Student: The target is a glyoxalase-like domain-containing protein from Nocardia.

Target sequence: MTSGDQPPAEERHGDEIASIRDQLRSIEDTAGAGYRVVREPNPPYGWNLVDPTGVVVCSGPLDRLELWVTRRNTESGQ

Starting antibody Fv, with heavy (HC) and light (LC) chains each numbered sequentially: VH: QVQLVQSGAEVKKPGASVKVSCKASGYNFKRYAMHWVRQAPGQGLEWMGYIIVLLGTIKYNEKFKGKATMTSDTSASTAYMELSSLRSDDTAVYYCARLGPDISDGMAYWGQGTTVTVSS VL: DIVMTQSPSTLSASVGDRVTITCKASQSVRKYVAWYQQKPGKAPKLLISDASSLRSGVPSRFSGSGSGTEFTLTISSLQPDDFATYFCQQVWSSPYTFGQGTKLEIK

Structure prediction before any mutation:
């Protein structure tokens, strides 16, 4: 199982919180104006990327949202 | 078209280090994550992590933290993976890979692989 | 870590056979499974993404299905070019783990 992957809480508390805030900001900035990352309140939890019209366009762990926003064709991509 | 070209095979002694390169072309290098995957001889595939220049993020598979260091040179459109304190069980083919351009989730583009052999 | 367990590990079949390879995830990965084909000395080749989406240029005899924790890759009529090793990969949550592989051999 995956439960043993996390470091001890005390060693990562401050660094992890700051890293998450930075990652959230980076995802929203990359997604563009009006996009928001909102925490999923129900199990299995995670995050929702919400477009300017209120539609959830991507859900899951932050890694997933991070990979999604960088691949989205926005005009000049591939 | 997207192309990932890796550096050539390496033979190293235990305790040494090696730096594998992956030169990308045909797309905006800093925008897409570059993933690294290894395959030991006769074994399956193991995901090692990714680097995304645009977001300033590096994500390691915990198994390879301390062993692998991923970096990039955006001006050269090149990703690097350095393996330190090599042991014989680090012998493997190391691939760089990128997800496809559409929203679908799968590694559509792969380098040709770099064989790293660690032997005394 | 999400464990991806493939079955069978080795499969012997003849040209023209229908074969099915199964991949089970230790927890839900929704639809986010990719399937790859790998031949000796070559990089993996993406066949299917998002459980069932066939990559452009991949023959239509390949298909995928599943969601949640169980996924299948089916080859409807084996061709000589299809003898290779096949891997599933979950791409839902890092580490993006692969199954151990299924070697498809000529009978």
């Amino acid at each position: 199982m995956t439960s043993g992957d996390q470091p001890p809480a005390e060693e990562r508390h401050g660094d992890e919180i700051a890293s998450i805030r930075d990652q959230l900001r980076s995802i929203e900035d990359t997604a563009g104006a009006g996009y928001r990352v909102v925490r999923e309140p129900n199990p299995p939890y995670g995050w929702n990327l919400v477009d300017p019209t209120g539609v959830v366009v991507c859900s899951g762990p932050l890694d997933r949202l991070e990979l999604w926003v960088t691949r989205r064709n926005t005009e000049s991509g591939q | 078209q997207v192309q990932l070209v890796q550096s050539g095979a390496e033979v190293k002694k235990p305790g040494a280090s090696v730096k594998v390169s992956c030169k990308a072309s045909g797309y905006n290098f800093k925008r897409y994550a570059m993933h690294w995957v290894r395959q030991a001889p006769g074994q399956g595939l193991e995901w090692m992590g990714y680097i995304i220049v645009l977001l300033g993020t590096i994500k390691y598979n915990e198994k390879f933290k301390g062993k692998a260091t991923m970096t990039s040179d955006t001006s050269a459109s090149t990703a690097y993976m350095e393996l330190s304190s090599l042991r014989s069980d680090d012998t493997a083919v190391y691939y760089c890979a990128r997800l496809g351009p559409d929203i679908s989730d799968g590694m559509a583009y792969w380098g040709q692989g770099t064989t790293v052999t660690v032997s005394s | 870590d999400i464990v991806m367990t493939q079955s069978p590990s080795t499969l012997s079949a003849s040209v023209g056979d229908r074969v099915t390879i199964t991949c089970k995830a230790s927890q839900s990965v929704r639809k986010y499974v990719a399937w790859y084909q790998q031949k000796p000395g070559k990089a993996p080749k993406l066949l299917i993404s998002d459980a069932s989406s066939l990559r452009s240029g991949v023959p239509s005899r390949f298909s995928g299905s599943g969601s949640g924790t169980e996924f299948t890759l089916t080859i409807s009529s084996l061709q000589p070019d299809d003898f290779a090793t096949y891997f599933c990969q979950q791409v839902w949550s890092s580490p993006y783990t692969f199954g151990q592989g299924t070697k498809l051999e000529i009978k």

All structures and binding outcomes here are computed predictions, not laboratory measurements.

What does HC L99I do?

Tutor: Predicted binding is weaker, so the starting design remains our reference. HC Leu99, in CDR-H3, rests against target Leu67 and Arg71. Isoleucine branches closer to the backbone and may fit this spot less well, but the variant has no reliable pose to confirm that.

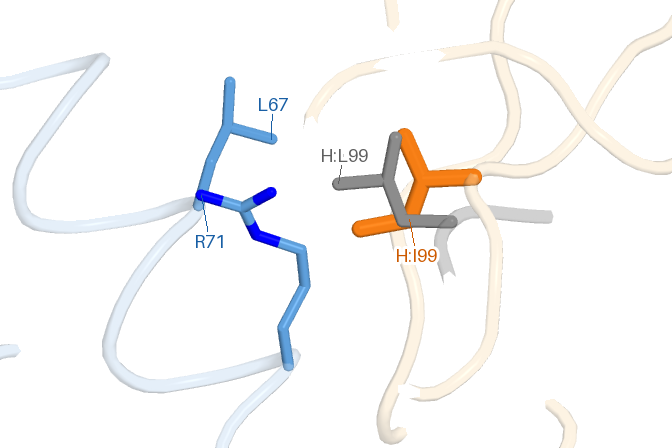
HC L99I beside target Leu67 and Arg71, with the old side chain gray, the new one orange and target residues blue. Each close-up shows one of several predicted models, with close polar atoms joined by dashes; the text follows the consensus of the predictions, so the two can differ.

Student: What about HC I52D with LC Y96D?

Tutor: The pair is expected to hurt badly. In the reference, HC Ile52 lies against target Glu66, and LC Tyr96 against target Leu67. The variant cannot be placed with confidence. Adding negative charges beside an acid and a hydrophobic side chain is plausibly costly, though neither change can be blamed alone.

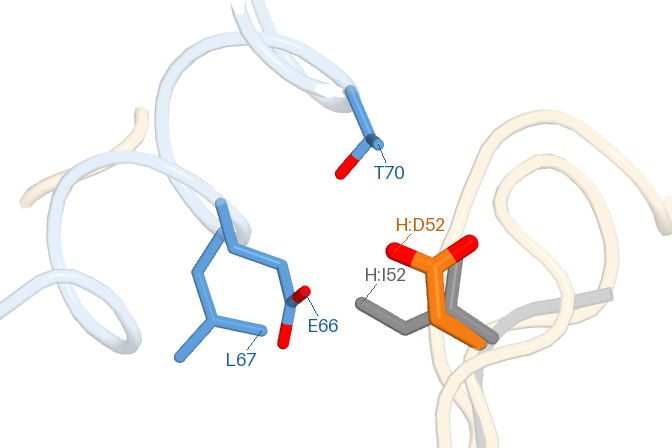
HC I52D laid onto the reference pose, near target Glu66, Leu67 and Thr70.

Student: And HC L55I with HC T57S?

Tutor: Predicted binding is stronger, and this variant becomes the reference. In CDR-H2, Ile55 keeps leucine's contacts with target Thr30, Glu66 and Thr70 but leaves Ser26. HC Ser57 retains the hydrogen bond to target Glu66 without threonine's packing, and HC Leu54 now meets target Thr70. The loop may settle better against the helix, but the credit belongs to the pair.

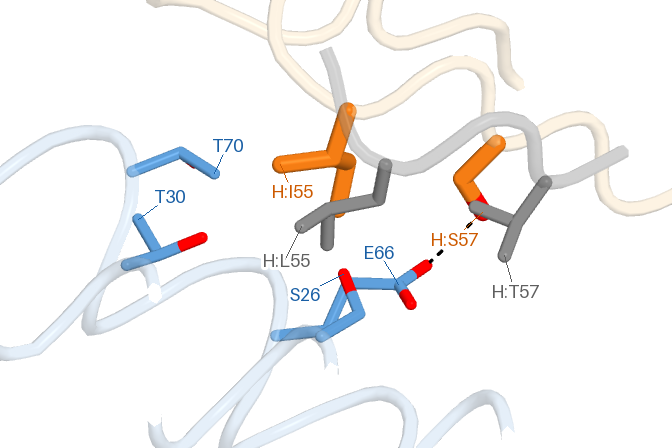
HC L55I and T57S with target Ser26, Thr30, Glu66 and Thr70.

Student: How does LC Y32H fare?

Tutor: It is expected to help and is carried forward. This CDR-L1 tyrosine both touches and hydrogen-bonds to target Arg64; histidine keeps only the packing. CDR-H3 contacts also change. HC Asp105 loses its salt bridges to target Arg64 and Arg71, HC Pro101 replaces HC Ser104 as a backbone partner for Arg71, and HC Ile103 gains contact with target Arg64 and Leu67. Perhaps the smaller ring lets that loop fit more closely.

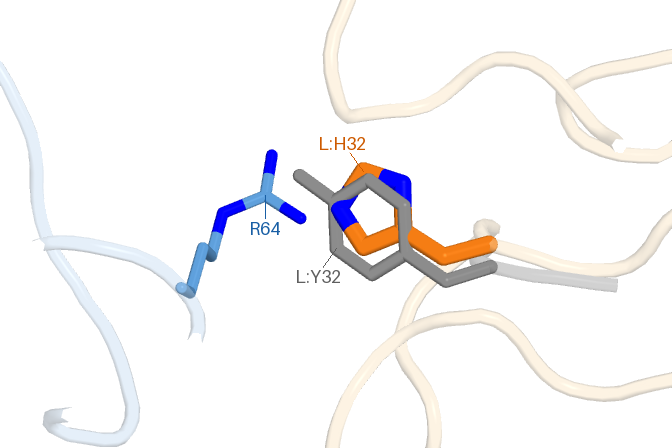
LC Y32H beside target Arg64, with the old binder laid onto the new pose.

Student: What happens with HC L54P?

Tutor: Binding is predicted to be much weaker. HC Leu54 leans on target Thr70, and no trustworthy pose emerges with proline. Losing that contact or constraining the CDR-H2 backbone could be responsible.

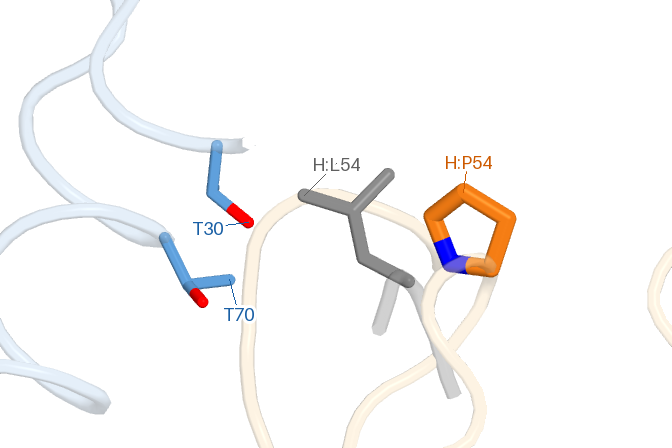
HC L54P near target Thr30 and Thr70.

Student: What does HC P101R do?

Tutor: It is expected to hurt considerably. The new arginine keeps proline's backbone hydrogen bond to target Arg71 and adds packing there, but the pose shifts. Although some contacts appear elsewhere, HC Arg31 loses its hydrogen bonds to target Thr70 and Arg72. Proline may hold CDR-H3 in a useful shape, and a positive charge beside Arg71 may be unwelcome.

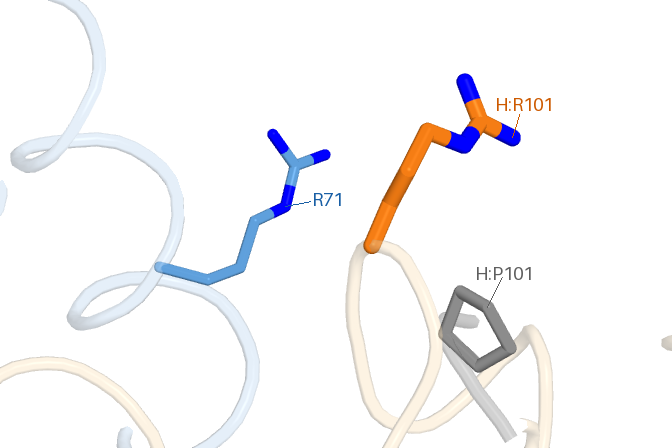
HC P101R beside target Arg71.

Student: And LC S94P?

Tutor: Predicted binding is far weaker. LC Ser94, in CDR-L3, hydrogen-bonds to target Asp63, whereas proline merely sits against it. Other bonds form, including one from HC Tyr50 to that aspartate, but HC Gly100 and Pro101 lose their backbone bonds to target Arg71. A small hydrogen-bond donor seems to suit this position.

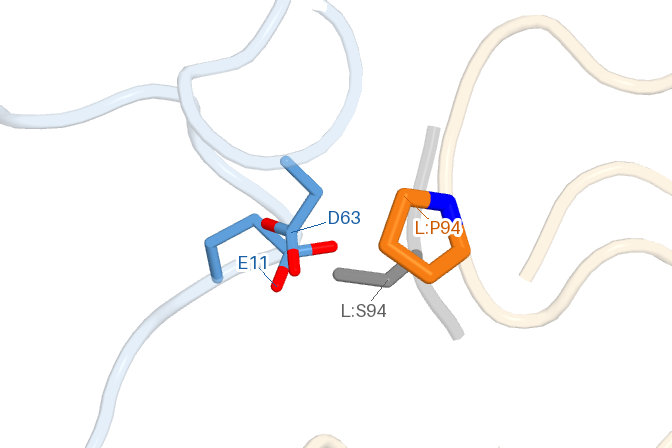
LC S94P with target Glu11 and Asp63.

Student: How about HC Y50L together with HC G56E?

Tutor: Together they make predicted binding much weaker. HC Tyr50 hydrogen-bonds to target Glu66 and covers Leu67, while HC Gly56 has no steady target contact. Leucine cannot make that bond, and glutamate adds charge to a loop facing an acid. Either could matter, and the variant's pose is too uncertain to say more.

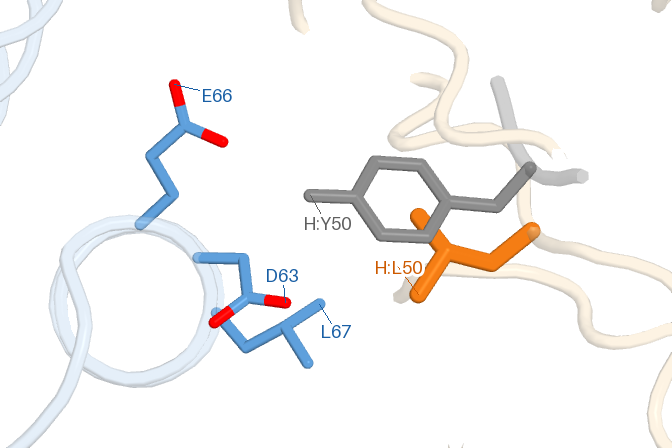
HC Y50L near target Asp63, Glu66 and Leu67.

Student: What comes of HC S104N with LC H32Y?

Tutor: This combination is expected to hurt. HC Asn104 hydrogen-bonds to target Arg64 as serine does, and LC Tyr32 contacts it as histidine does, so the contacts explain little. The earlier single change favors histidine at LC 32, which makes the reversal a suspect, but asparagine's own effect is unknown.

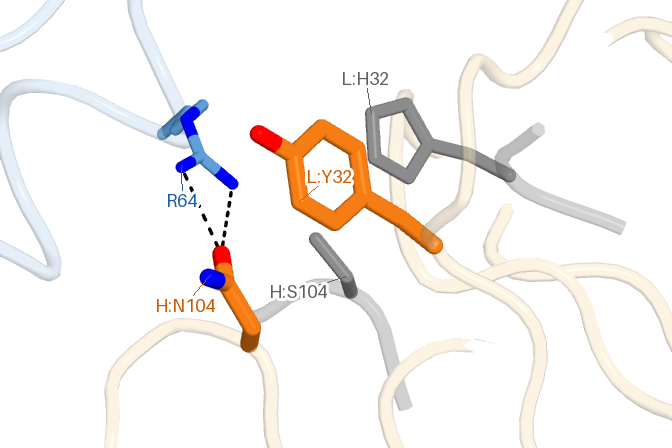
LC H32Y and HC S104N around target Arg64.

Student: What about HC K59L?

Tutor: Predicted binding weakens sharply. In the reference, HC Lys59 lies against target Asp63 and forms a salt bridge with it. The leucine variant has no dependable pose. I infer that a positive charge matters opposite the acidic patch of target Asp63 and Glu66.

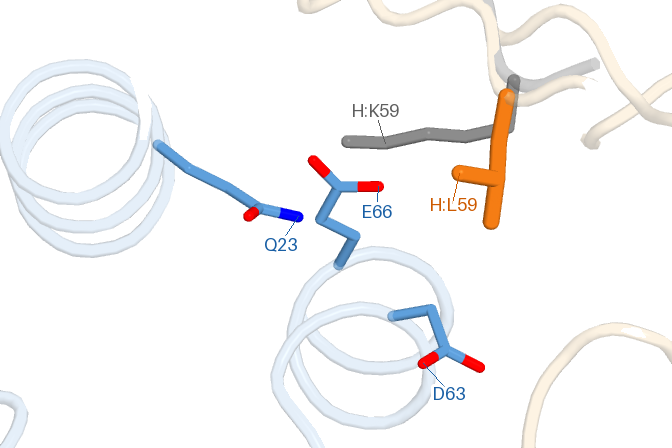
HC K59L with target Gln23, Asp63 and Glu66.

Student: How does LC S94H do?

Tutor: It is expected to hurt greatly. Histidine keeps a hydrogen bond to target Asp63 and adds a backbone bond and packing. Yet HC Lys59 loses its contact and salt bridge with that same aspartate, and gains in CDR-H3 apparently do not compensate. The ring may crowd out the lysine. Taken with the proline result, this suggests LC 94 should be both small and polar.

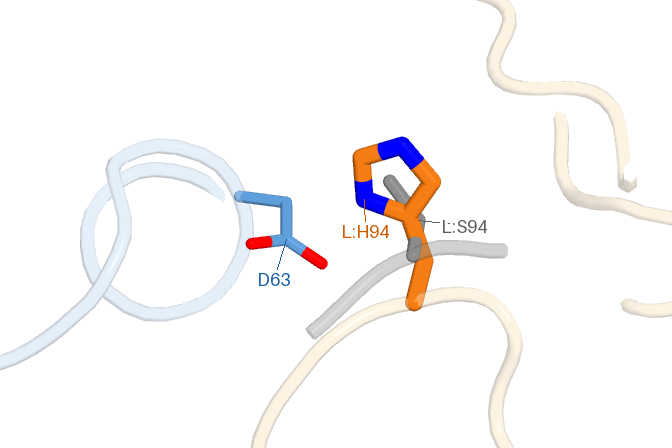
LC S94H beside target Asp63.

Student: And HC L99Q?

Tutor: Binding is predicted to be stronger, making this the new reference. In the previous one, HC Leu99 only grazes target Leu67 and Arg71. Glutamine lies against Arg71 and hydrogen-bonds to it. Its amide can accept a bond from arginine, which neither leucine's nor isoleucine's side chain can, and that probably explains the gain.

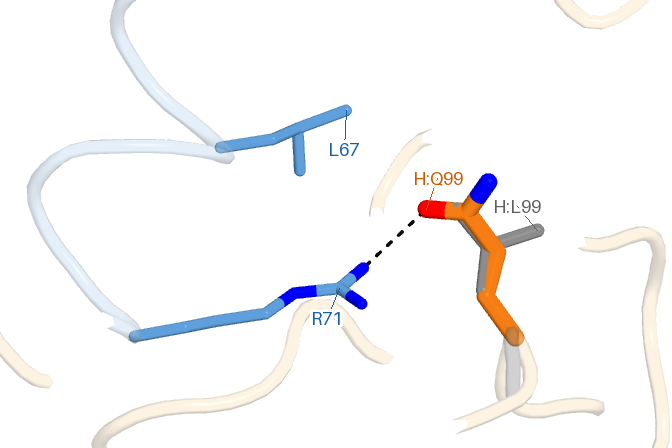
HC L99Q near target Leu67 and Arg71, with the old binder laid onto the new pose.

Student: What does HC Y50I do?

Tutor: Predicted binding is much weaker. Isoleucine loses tyrosine's hydrogen bond to target Glu66 and scarcely reaches Leu67. Despite a few new contacts elsewhere, HC Arg31 loses its bonds to target Thr70, and HC Ile55 its packing there. This change stands alone, so it supports a role for tyrosine's reach and hydroxyl more directly than the leucine variant does.

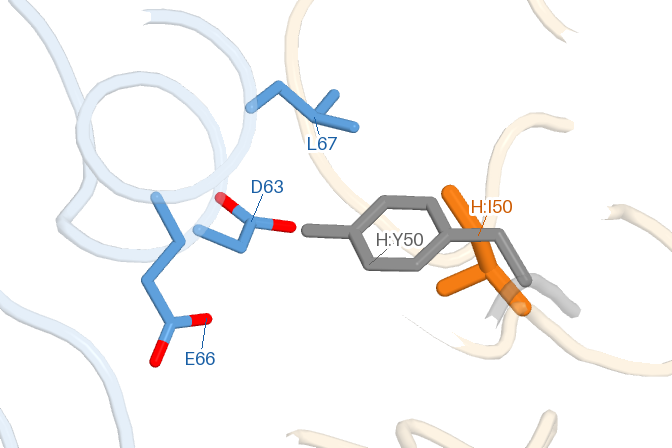
HC Y50I with target Asp63, Glu66 and Leu67.

Student: What happens with LC W92Q?

Tutor: That is expected to hurt. LC Trp92 spreads across target Gly60, Pro61 and Arg64, whereas glutamine just brushes the latter two. Neighboring LC Val91 and Ser93 pick up contacts, but these seem unable to replace a broad aromatic surface.

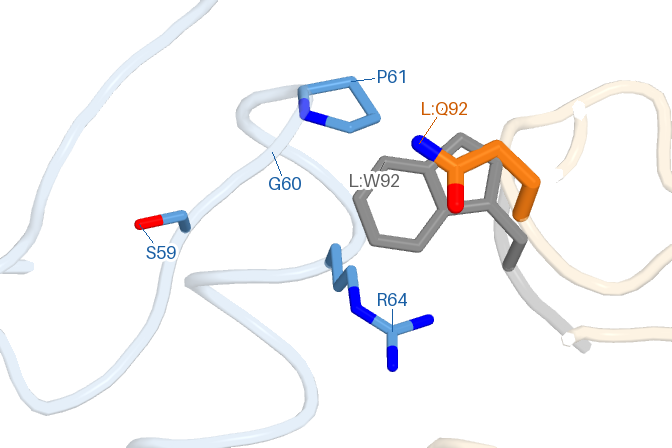
LC W92Q near target Ser59, Gly60, Pro61 and Arg64.

Student: How about HC G100R?

Tutor: The prediction is weaker binding. Glycine's backbone bond to target Arg71 gives way to a glancing contact. HC Pro101 also loses its bond to Arg71, and HC Ile103 its packing against target Arg64 and Leu67, although HC Asp105 regains a salt bridge to Arg64. A bulky, positive residue probably disturbs the loop's fit.

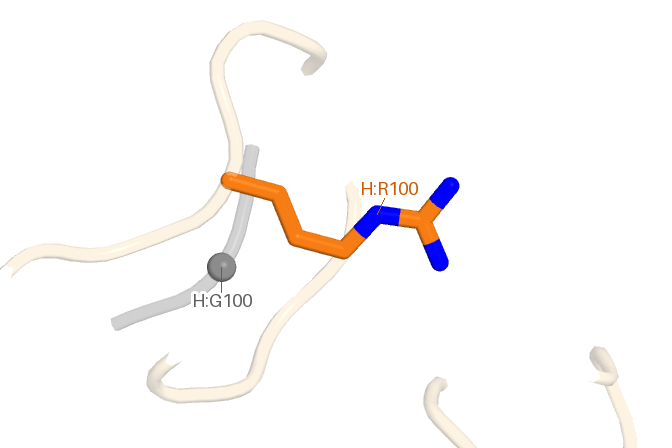
HC G100R, with no target residue close enough to be drawn.

Student: And HC R31S?

Tutor: Expected binding is far weaker. HC Arg31, in CDR-H1, holds target Thr70 through packing and hydrogen bonds involving each residue's backbone. Serine touches target Thr74 instead, and HC Gln99 and Gly100 lose their bonds to target Arg71. The long side chain may anchor this end of the helix and so support nearby contacts.

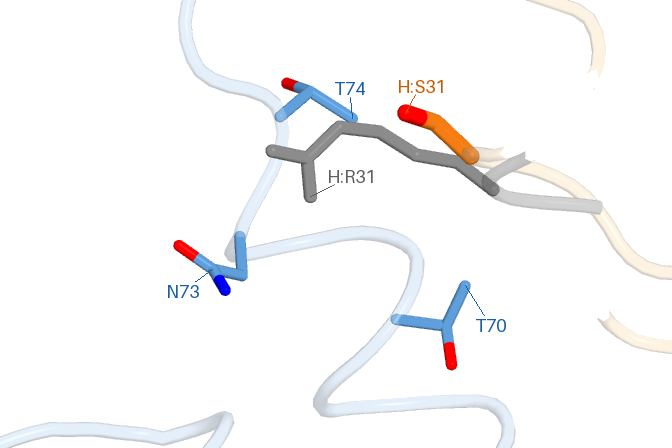
HC R31S with target Thr70, Asn73 and Thr74.

Student: Which design comes out best overall?

Tutor: The one carrying HC L55I, T57S and L99Q with LC Y32H. Its predicted binding is much stronger than the starting design's, and its interface is modelled with moderate confidence.

Its sequence: VH: QVQLVQSGAEVKKPGASVKVSCKASGYNFKRYAMHWVRQAPGQGLEWMGYIIVLIGSIKYNEKFKGKATMTSDTSASTAYMELSSLRSDDTAVYYCARQGPDISDGMAYWGQGTTVTVSS VL: DIVMTQSPSTLSASVGDRVTITCKASQSVRKHVAWYQQKPGKAPKLLISDASSLRSGVPSRFSGSGSGTEFTLTISSLQPDDFATYFCQQVWSSPYTFGQGTKLEIK

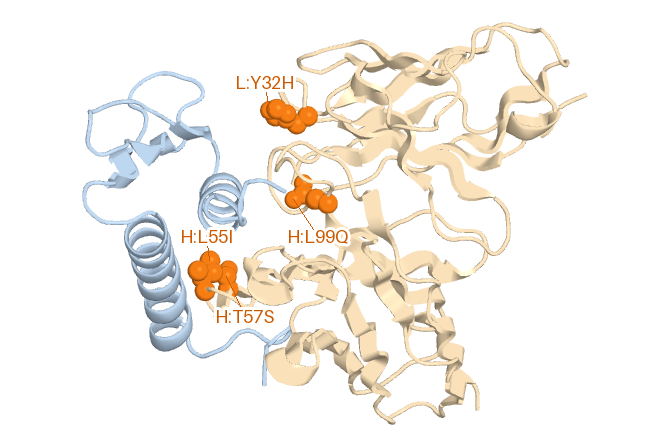
The whole final complex, with the target pale blue, the binder pale orange and side chains that differ from the start as orange spheres.

Student: What does this target want from a binder?

Tutor: The predictions favor a binder that follows the target helix from Asp63 to Arg71. Its acids, Asp63 and Glu66, suit a positive HC Lys59 and hydroxyl groups from HC Tyr50, HC Ser57 and a small LC Ser94. Target Thr70 suits the long, hydrogen-bonding HC Arg31, alongside aliphatic HC Ile52, Leu54 and Ile55. Target Arg71 is best met by neutral hydrogen-bond acceptors: HC Gln99 and the backbone of HC Gly100, Pro101 and Asp102. Around target Arg64, the favored groups are the compact ring of LC His32, the broad ring of LC Trp92 and hydrophobic HC Ile103, which also covers target Leu67 and Trp68.

The predictions argue against proline at HC 54 or LC 94, bulk at LC 94, arginine at HC 100 or 101, and shortening HC Arg31, Tyr50, Lys59 or LC Trp92. New acids near the acidic patch also look unfavorable, though they appear only in paired changes. Extra contacts at one residue are not enough: what matters is how the whole interface responds.